The target is phosphotyrosine protein phosphatase from Microbacterium.

Target sequence: MPPLHVLFVCSRNRLRSPTAEAVFRDWPGIEVASVGLKPDAEEVATPEDIAWADLILVMEPTHKRELSRRFVPQLRDTRVVVLGIPNDYGFMDADLVERLRRVVPRHLP

Starting nanobody, numbered sequentially along its chain: QVQLVESGGGLVQAGDSLRLSCAASGLTLSTYLTGWFRQAPGREREFVASILSSGRTFYGTDSVKGRFAISRDNAKNTMYLQMNSLKPEDTAVYYCAALNVSLSSPPYSYWGQGTQVTVSS

Modelled complex:
């Protein structure tokens, strides 16, 4: 079976979404990546990134709204889930890792 | 026995370069979420740079990204931080860290003892 492509999204792809990518990289049956929506993001989201994803996990409701506005053709039937993880964490923050481990797995195969 | 040992710090002038090393034993760096942090006197520890097992890199600020480069040599189990165009505000103790993010256990981290970098004007 080909892996399910999971894309994590936040604003700048420097803290929350890269941490999520790292935490779930070894989850069985998926392939993970992360991007940011702002033009100064580490990896700026492209239509190719959105089209690649089978499941998109965004940190805040504003991220879902922006994706839906900008990437209509690529998002056709793609499931977009809002994780509800605020921008209060640093990279490798243990509390962020614990929150991700609690809220993400129920959306994965 | 897990051990992370930083080296390569020192006293340099503004504009100089330094290369920091983090040699690991008792763990395989490429299987952890690894990176560099720094702490200046009277300030909170801040994230500098990280490298994932895939080789993808992340930097804490745009100022660091344009001047610092993180890398890893898996054969030597060693992570590096190349620091160019150093500024006095880069003065800090630099720590390497490895965080276990395996879902089979609660997360935990290992930290080195730190290496001092001092940049004079």
């Amino acid at each position: 079976m080909p892996p399910l492509h999971v894309l994590f999204v936040c604003s700048r792809n420097r803290l929350r979404s890269p941490t999520a990518e790292a935490v779930f990289r070894d989850w069985p049956g998926i392939e993970v990546a992360s991007v940011g929506l702002k033009p100064d993001a580490e990896e700026v989201a492209t239509p190719e990134d959105i089209a690649w994803a089978d499941l998109i996990l965004v940190m805040e409701p504003t991220h879902k709204r922006e994706l839906s506005r900008r990437f209509v053709p690529q998002l056709r039937d793609t499931r977009v889930v809002v994780l509800g993880i605020p921008n209060d964490y640093g990279f490798m923050d243990a509390d962020l890792v614990e929150r991700l481990r609690r809220v993400v797995p129920r959306h994965l195969p | 026995q897990v051990q992370l040992v930083e080296s390569g710090g020192g006293l340099v002038q503004a504009g100089d370069s330094l290369r920091l090393s983090c040699a690991a034993s008792g763990l395989t760096l490429s299987t952890y979420l690894t990176g560099w942090f720094r702490q200046a006197p009277g300030r909170e520890r801040e994230f500098v740079a990280s490298i994932l097992s895939s080789g993808r890199t992340f930097y804490g600020t745009d100022s660091v990204k344009g001047r610092f480069a993180i890398s890893r040599d898996n054969a030597k189990n060693t992570m590096y931080l190349q620091m160019n165009s150093l500024k006095p505000e880069d003065t800090a103790v630099y720590y390497c860290a490895a965080l276990n993010v395996s879902l089979s256990s609660p997360p935990y981290s290992y930290w080195g003892q730190g290496t001092q970098v001092t940049v004079s004007s």

Every structure and every change in binding below comes from computation, not from experiment.

## Step 1: F58M and P107K

Problem: Rate the binder mutations F58M and P107K together as positive, negative or null for predicted affinity.

Solution: Null, most likely. A flexible methionine replaces an aromatic ring in CDR2, and a charged lysine replaces a rigid proline in CDR3. Neither design docks in a trustworthy way, so contacts cannot explain the tie. The starting design remains the template, the best so far, on which the next mutations are made.

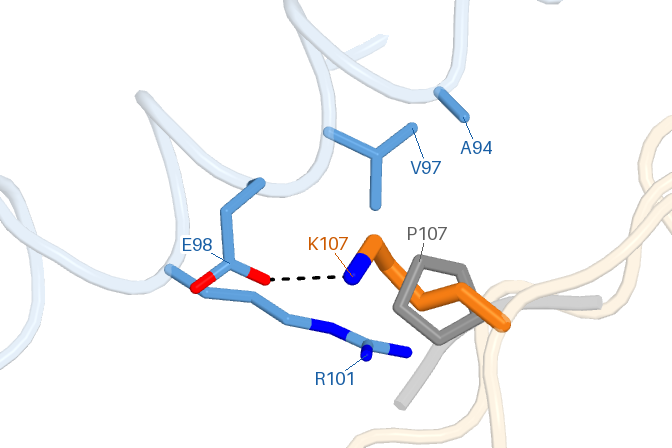
P107K near target A94, V97, E98 and R101, with the old side chain in gray, the new one in orange and target residues in blue. The close-ups each come from a single predicted structure, whose polar contacts are dashed; only those that persist from model to model count as bonds in the text.

## Step 2: S105G and P107G

Problem: Are S105G and P107G predicted to strengthen the binder's hold on the target?

Solution: No, predicted binding gets weaker. The placement is uncertain before and after. Two glycines may make CDR3 more flexible and costlier to order against the target. The template stays.

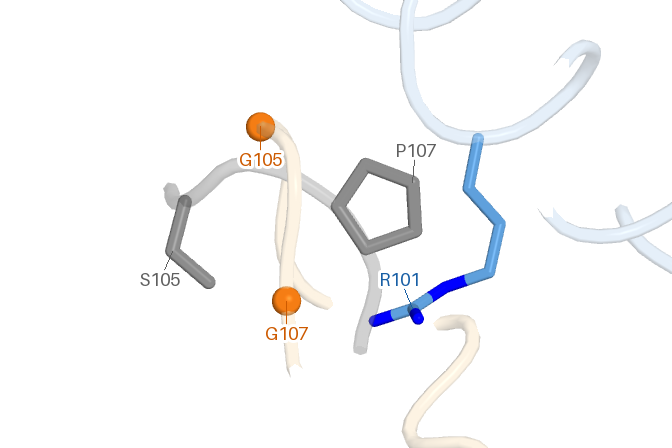
S105G and P107G near target R101, with the old binder laid onto the new pose.

## Step 3: V101S and S102R

Problem: Is the variant with V101S and S102R expected to keep, gain or lose binding?

Solution: It is likely to lose binding. CDR3 gives up a hydrophobic side chain and takes on a long, positive one next door. With no dependable model of either complex, the cause stays open. Both mutations are dropped.

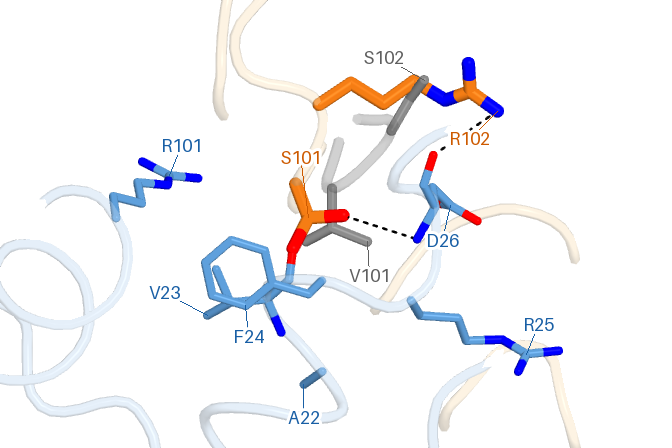
V101S and S102R near target A22, V23, R25 and R101, with the old binder laid onto the new pose.

## Step 4: L33T and P107Q

Problem: After L33T and P107Q, how well is this binder predicted to bind?

Solution: Probably less well than before. A CDR1 leucine shrinks to threonine, and the CDR3 proline becomes glutamine. Both positions turn more polar, but the docking is too doubtful to identify a lost contact. The template is unchanged.

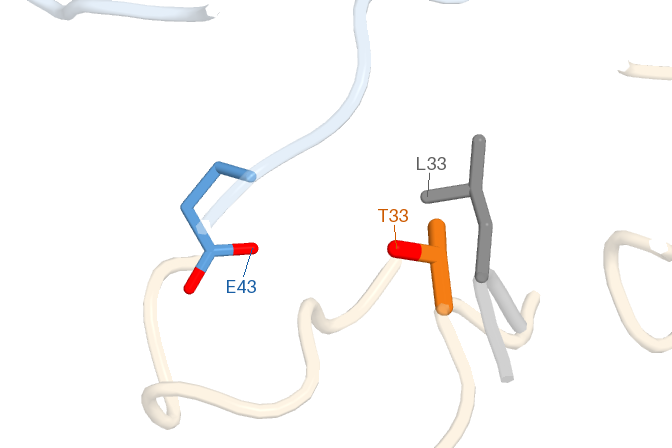
L33T near target E43, with the old binder laid onto the new pose.

## Step 5: T34V and P107G

Problem: Rate T34V with P107G as positive, negative or null for predicted affinity.

Solution: Negative, most likely. T34V exchanges a hydroxyl for a methyl in CDR1, and P107G again loosens CDR3. No reliable contacts are available. P107G has now appeared in two weaker variants, though never alone. Neither mutation is kept.

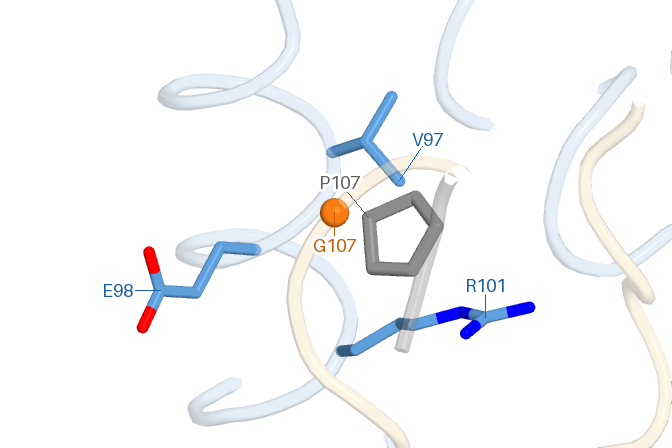
P107G near target V97, E98 and R101.

## Step 6: L33I and P107R

Problem: Do L33I and P107R strengthen the modelled hold on the target?

Solution: No, modelled binding weakens. Isoleucine keeps binder position 33 hydrophobic but branches closer to the backbone, while arginine adds length and charge at 107. The binding mode is still unresolved, so neither can be singled out. The template stands.

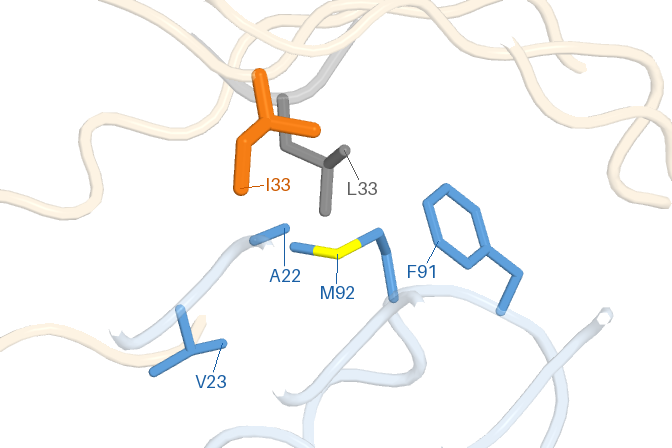
L33I near target A22, V23, F91 and M92.

## Step 7: S53K and P107S

Problem: Should we expect the variant with S53K and P107S to keep, gain or lose binding?

Solution: We should expect a loss. A small CDR2 serine becomes a long, positive lysine, and CDR3 again loses a proline ring. The models are too uncertain to supply a reason, and the starting design remains the template.

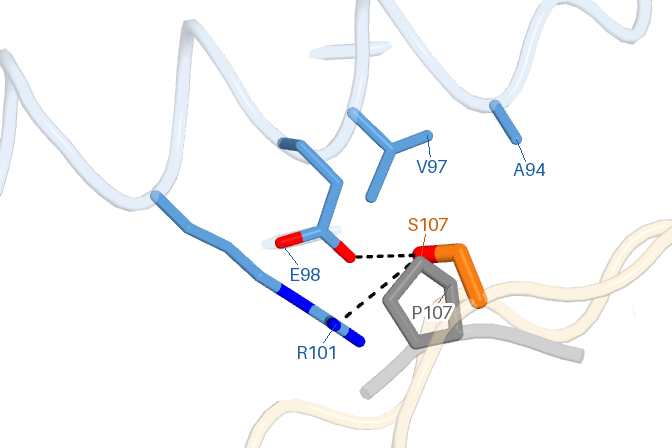
P107S near target A94, V97, E98 and R101.

## Step 8: L99Q and L103P

Problem: With L99Q and L103P in CDR3, how well is the binder expected to bind?

Solution: Probably better than before. For the first time, the model places the binder with confidence. Its Q99 lies against target M92 and hydrogen bonds to that residue's backbone, a job suited to a long, neutral amide. Its P103 only grazes target R101, so any benefit there may come from shaping the loop. The two effects are not separated, and both mutations enter the template.

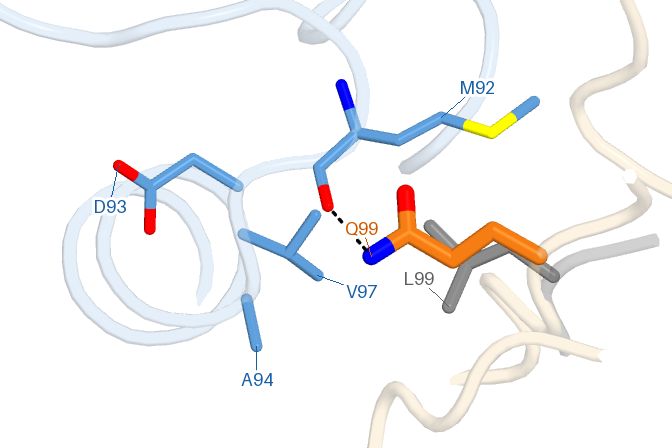
L99Q near target M92, D93, A94 and V97.

## Step 9: T57A and Q99L

Problem: Rate T57A with Q99L as positive, negative or null for predicted affinity.

Solution: Null, most likely. Position 57 in CDR2 just brushes target E42 as either threonine or alanine. The restored L99 gives up the hydrogen bond but rests against target M92, A94 and V97, and binder L33 gains contact with target A22. Hydrophobic packing may make up for the lost bond.

The binder stays docked without glutamine, which hints that L103P mattered in step 8, although T57A clouds the comparison. The template keeps T57 and Q99.

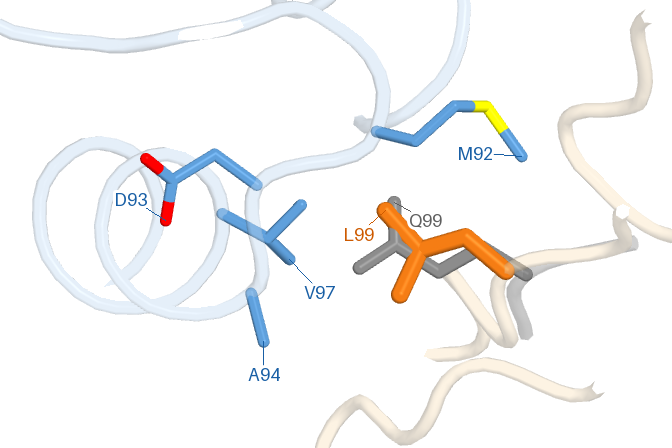
Q99L near target M92, D93, A94 and V97.

## Step 10: S53T and V101F

Problem: Are S53T and V101F expected to tighten the binder's hold?

Solution: No, predicted binding gets much weaker. In the template, binder S53 touches target R25 and hydrogen bonds to it. Binder V101 sits against target V23 and makes a backbone hydrogen bond with target R101. The variant no longer docks convincingly. Phenylalanine may be too bulky for the helix surface at V23, or threonine's extra methyl may disturb the fit at R25. Both are discarded.

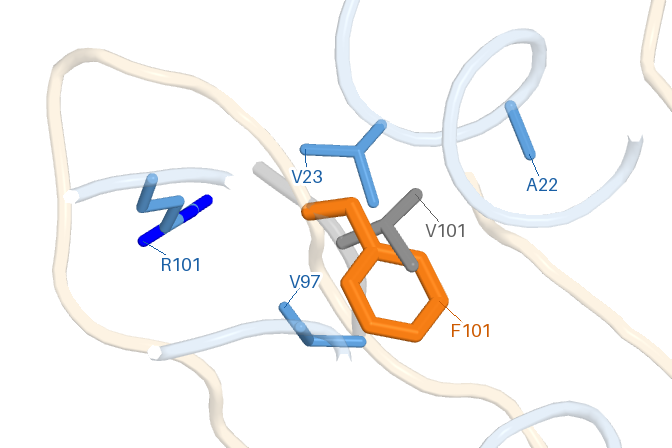
Binder V101F near target A22, V23, V97 and R101.

## Step 11: V101I and S104G

Problem: Is the variant with V101I and S104G predicted to keep, gain or lose binding?

Solution: It is likely to gain a great deal. Binder I101 retains the contact with target V23 and the backbone bond to target R101, and it also reaches target A22. This patch seems to suit a medium, branched hydrophobic side chain, consistent with the losses in the variants carrying small, polar serine or bulky phenylalanine.

Binder position 104 has no lasting target contact before or after, but glycine could help the loop turn, so isoleucine cannot take sole credit. Both mutations join the template.

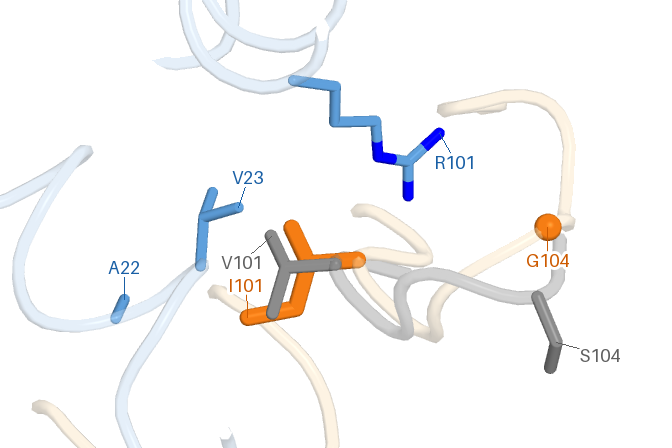
Binder V101I and S104G, with target A22, V23 and R101.

## Step 12: T57P and S105A

Problem: After T57P and S105A, how well does the binder bind in the prediction?

Solution: Probably better than before. The contacts do not show why. Binder position 57 still only skims target E42, and position 105 keeps its backbone hydrogen bond to target R101, which needs no serine hydroxyl. Proline may steady CDR2, or alanine may favor the bound shape of CDR3. Both are carried forward.

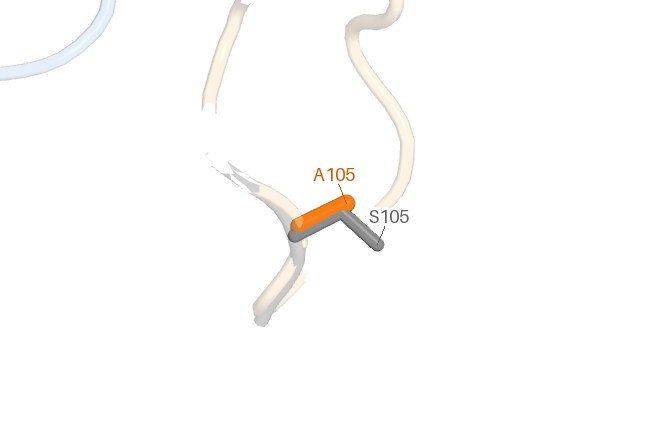
S105A, with no target residue close enough to be drawn.

## Step 13: T34V and A105S

Problem: Rate T34V with A105S as positive, negative or null for predicted affinity.

Solution: Strongly negative, most likely. The backbone bond from binder position 105 to target R101 survives. Binder T34 lightly touches target F91 and M92, whereas V34 touches only M92. Elsewhere, binder F37 loses its contact with target F91, and binder F58 loses target R14. Binder D62 also moves away from the like-charged target D40, evidently without making up for the losses.

These scattered changes suggest a shift in how the binder sits. Serine at 105 was tolerated in step 11, and T34V also accompanied a loss in step 5, so the valine is suspect, though never tested alone. The template stays.

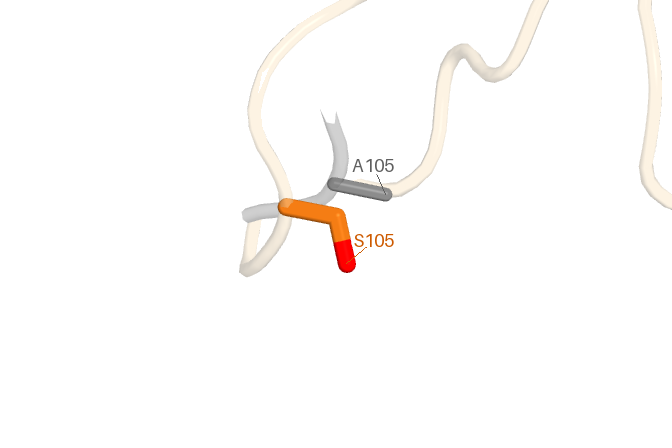
A105S, with no target residue near enough to appear.

## Step 14: F58I and P107L

Problem: Do F58I and P107L strengthen the computed hold on the target?

Solution: No, computed binding gets far weaker. The ring of binder F58 spans target R14, P18, E42 and F91, while isoleucine reaches only R14 and P18. Binder L107 keeps proline's contacts with target A94, V97 and E98 and adds R101. Binder L33 also gains target M92, and binder I101 gains target V97.

The added contacts do not rescue the variant. Losing the broad ring, the proline's rigidity or both is a plausible cause. The tie with M58 and K107 in step 1 says little against this, since neither design there had a settled placement. Both mutations are dropped.

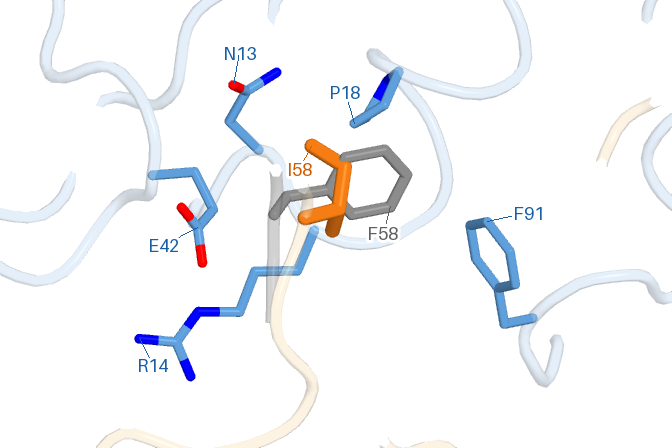
F58I near target N13, R14, P18, E42 and F91.

## Step 15: R56H and Q99K

Problem: Would the variant with R56H and Q99K be expected to keep, gain or lose binding?

Solution: It is likely to lose much of its binding. Binder R56 in CDR2 forms a salt bridge with target E21, hydrogen bonds to N13 and S34, and lies along E43. Histidine is shorter and mostly uncharged, so it probably cannot sustain that network. Lysine at 99 brings a charge to the site beside target M92, which has accepted neutral glutamine and leucine. The variant's placement becomes unreliable, and either mutation could be responsible. The template is retained.

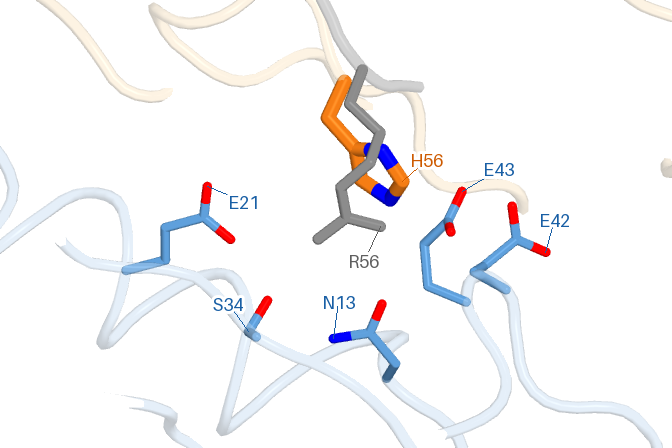
R56H near target N13, E21, S34, E42 and E43, with the variant laid onto the earlier design's pose.

## Step 16: P103M and S109F

Problem: After P103M and S109F, how well is this binder predicted to bind?

Solution: Probably far less well than before. In the template's CDR3, P103 makes only glancing contact with target R101, as S109 does with target M92, yet the variant has no credible docked position. Proline may hold the loop in shape, which fits the uncertain docking of the designs with leucine there. Phenylalanine at 109 could also crowd the interface. Neither mutation is kept.

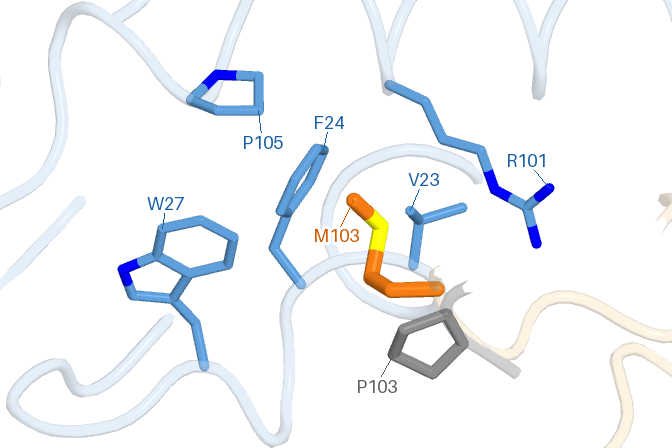
P103M near target V23, F24, W27, R101 and P105.

## What the target wants

The best design is the template from step 12, carrying T57P, Q99 in place of L99, V101I, L103P, S104G and S105A. It is predicted to bind far better than the start, with a confidently modelled interface.

Final sequence: QVQLVESGGGLVQAGDSLRLSCAASGLTLSTYLTGWFRQAPGREREFVASILSSGRPFYGTDSVKGRFAISRDNAKNTMYLQMNSLKPEDTAVYYCAAQNISPGAPPYSYWGQGTQVTVSS

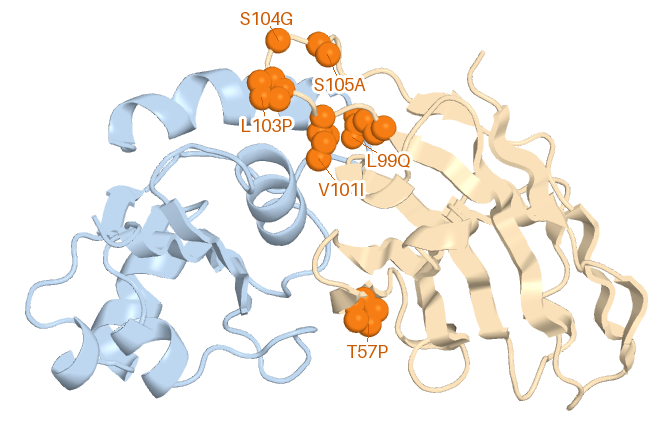
The whole final complex, with the target in pale blue, the binder in pale orange and the side chains that differ from the start as orange spheres.

The predictions favor a binder that covers target F91 and M92. Binder L33, F37, F47, S50 and F58 surround F91, with the ring of F58 extending to R14, P18 and E42. Binder F37, A97 and Q99 meet M92, and position 99 appears to accept either glutamine or leucine.

On the target's helices, the models favor isoleucine at binder position 101 against A22 and V23, and proline at 107 against A94, V97 and E98. The backbone of binder S102 and A105 bonds to target R101, so loop shape probably matters, and the favored CDR3 carries P103, G104 and A105.

The polar contacts favor arginine at binder position 56 for target E21, N13 and S34, and a small serine at 53 for target R25. In the framework, D62 pairs with target R14 and K65 with target E42, although each also lies near a like charge.

The predictions argue against shortening R56, removing the ring at 58, placing a charge at 99, putting a polar or aromatic residue at 101, replacing the prolines at 103 and 107, or changing T34 to valine. Enlarging S53 or S109 also looks risky. Every mutation was tested with a partner, so each of these warnings is an inference.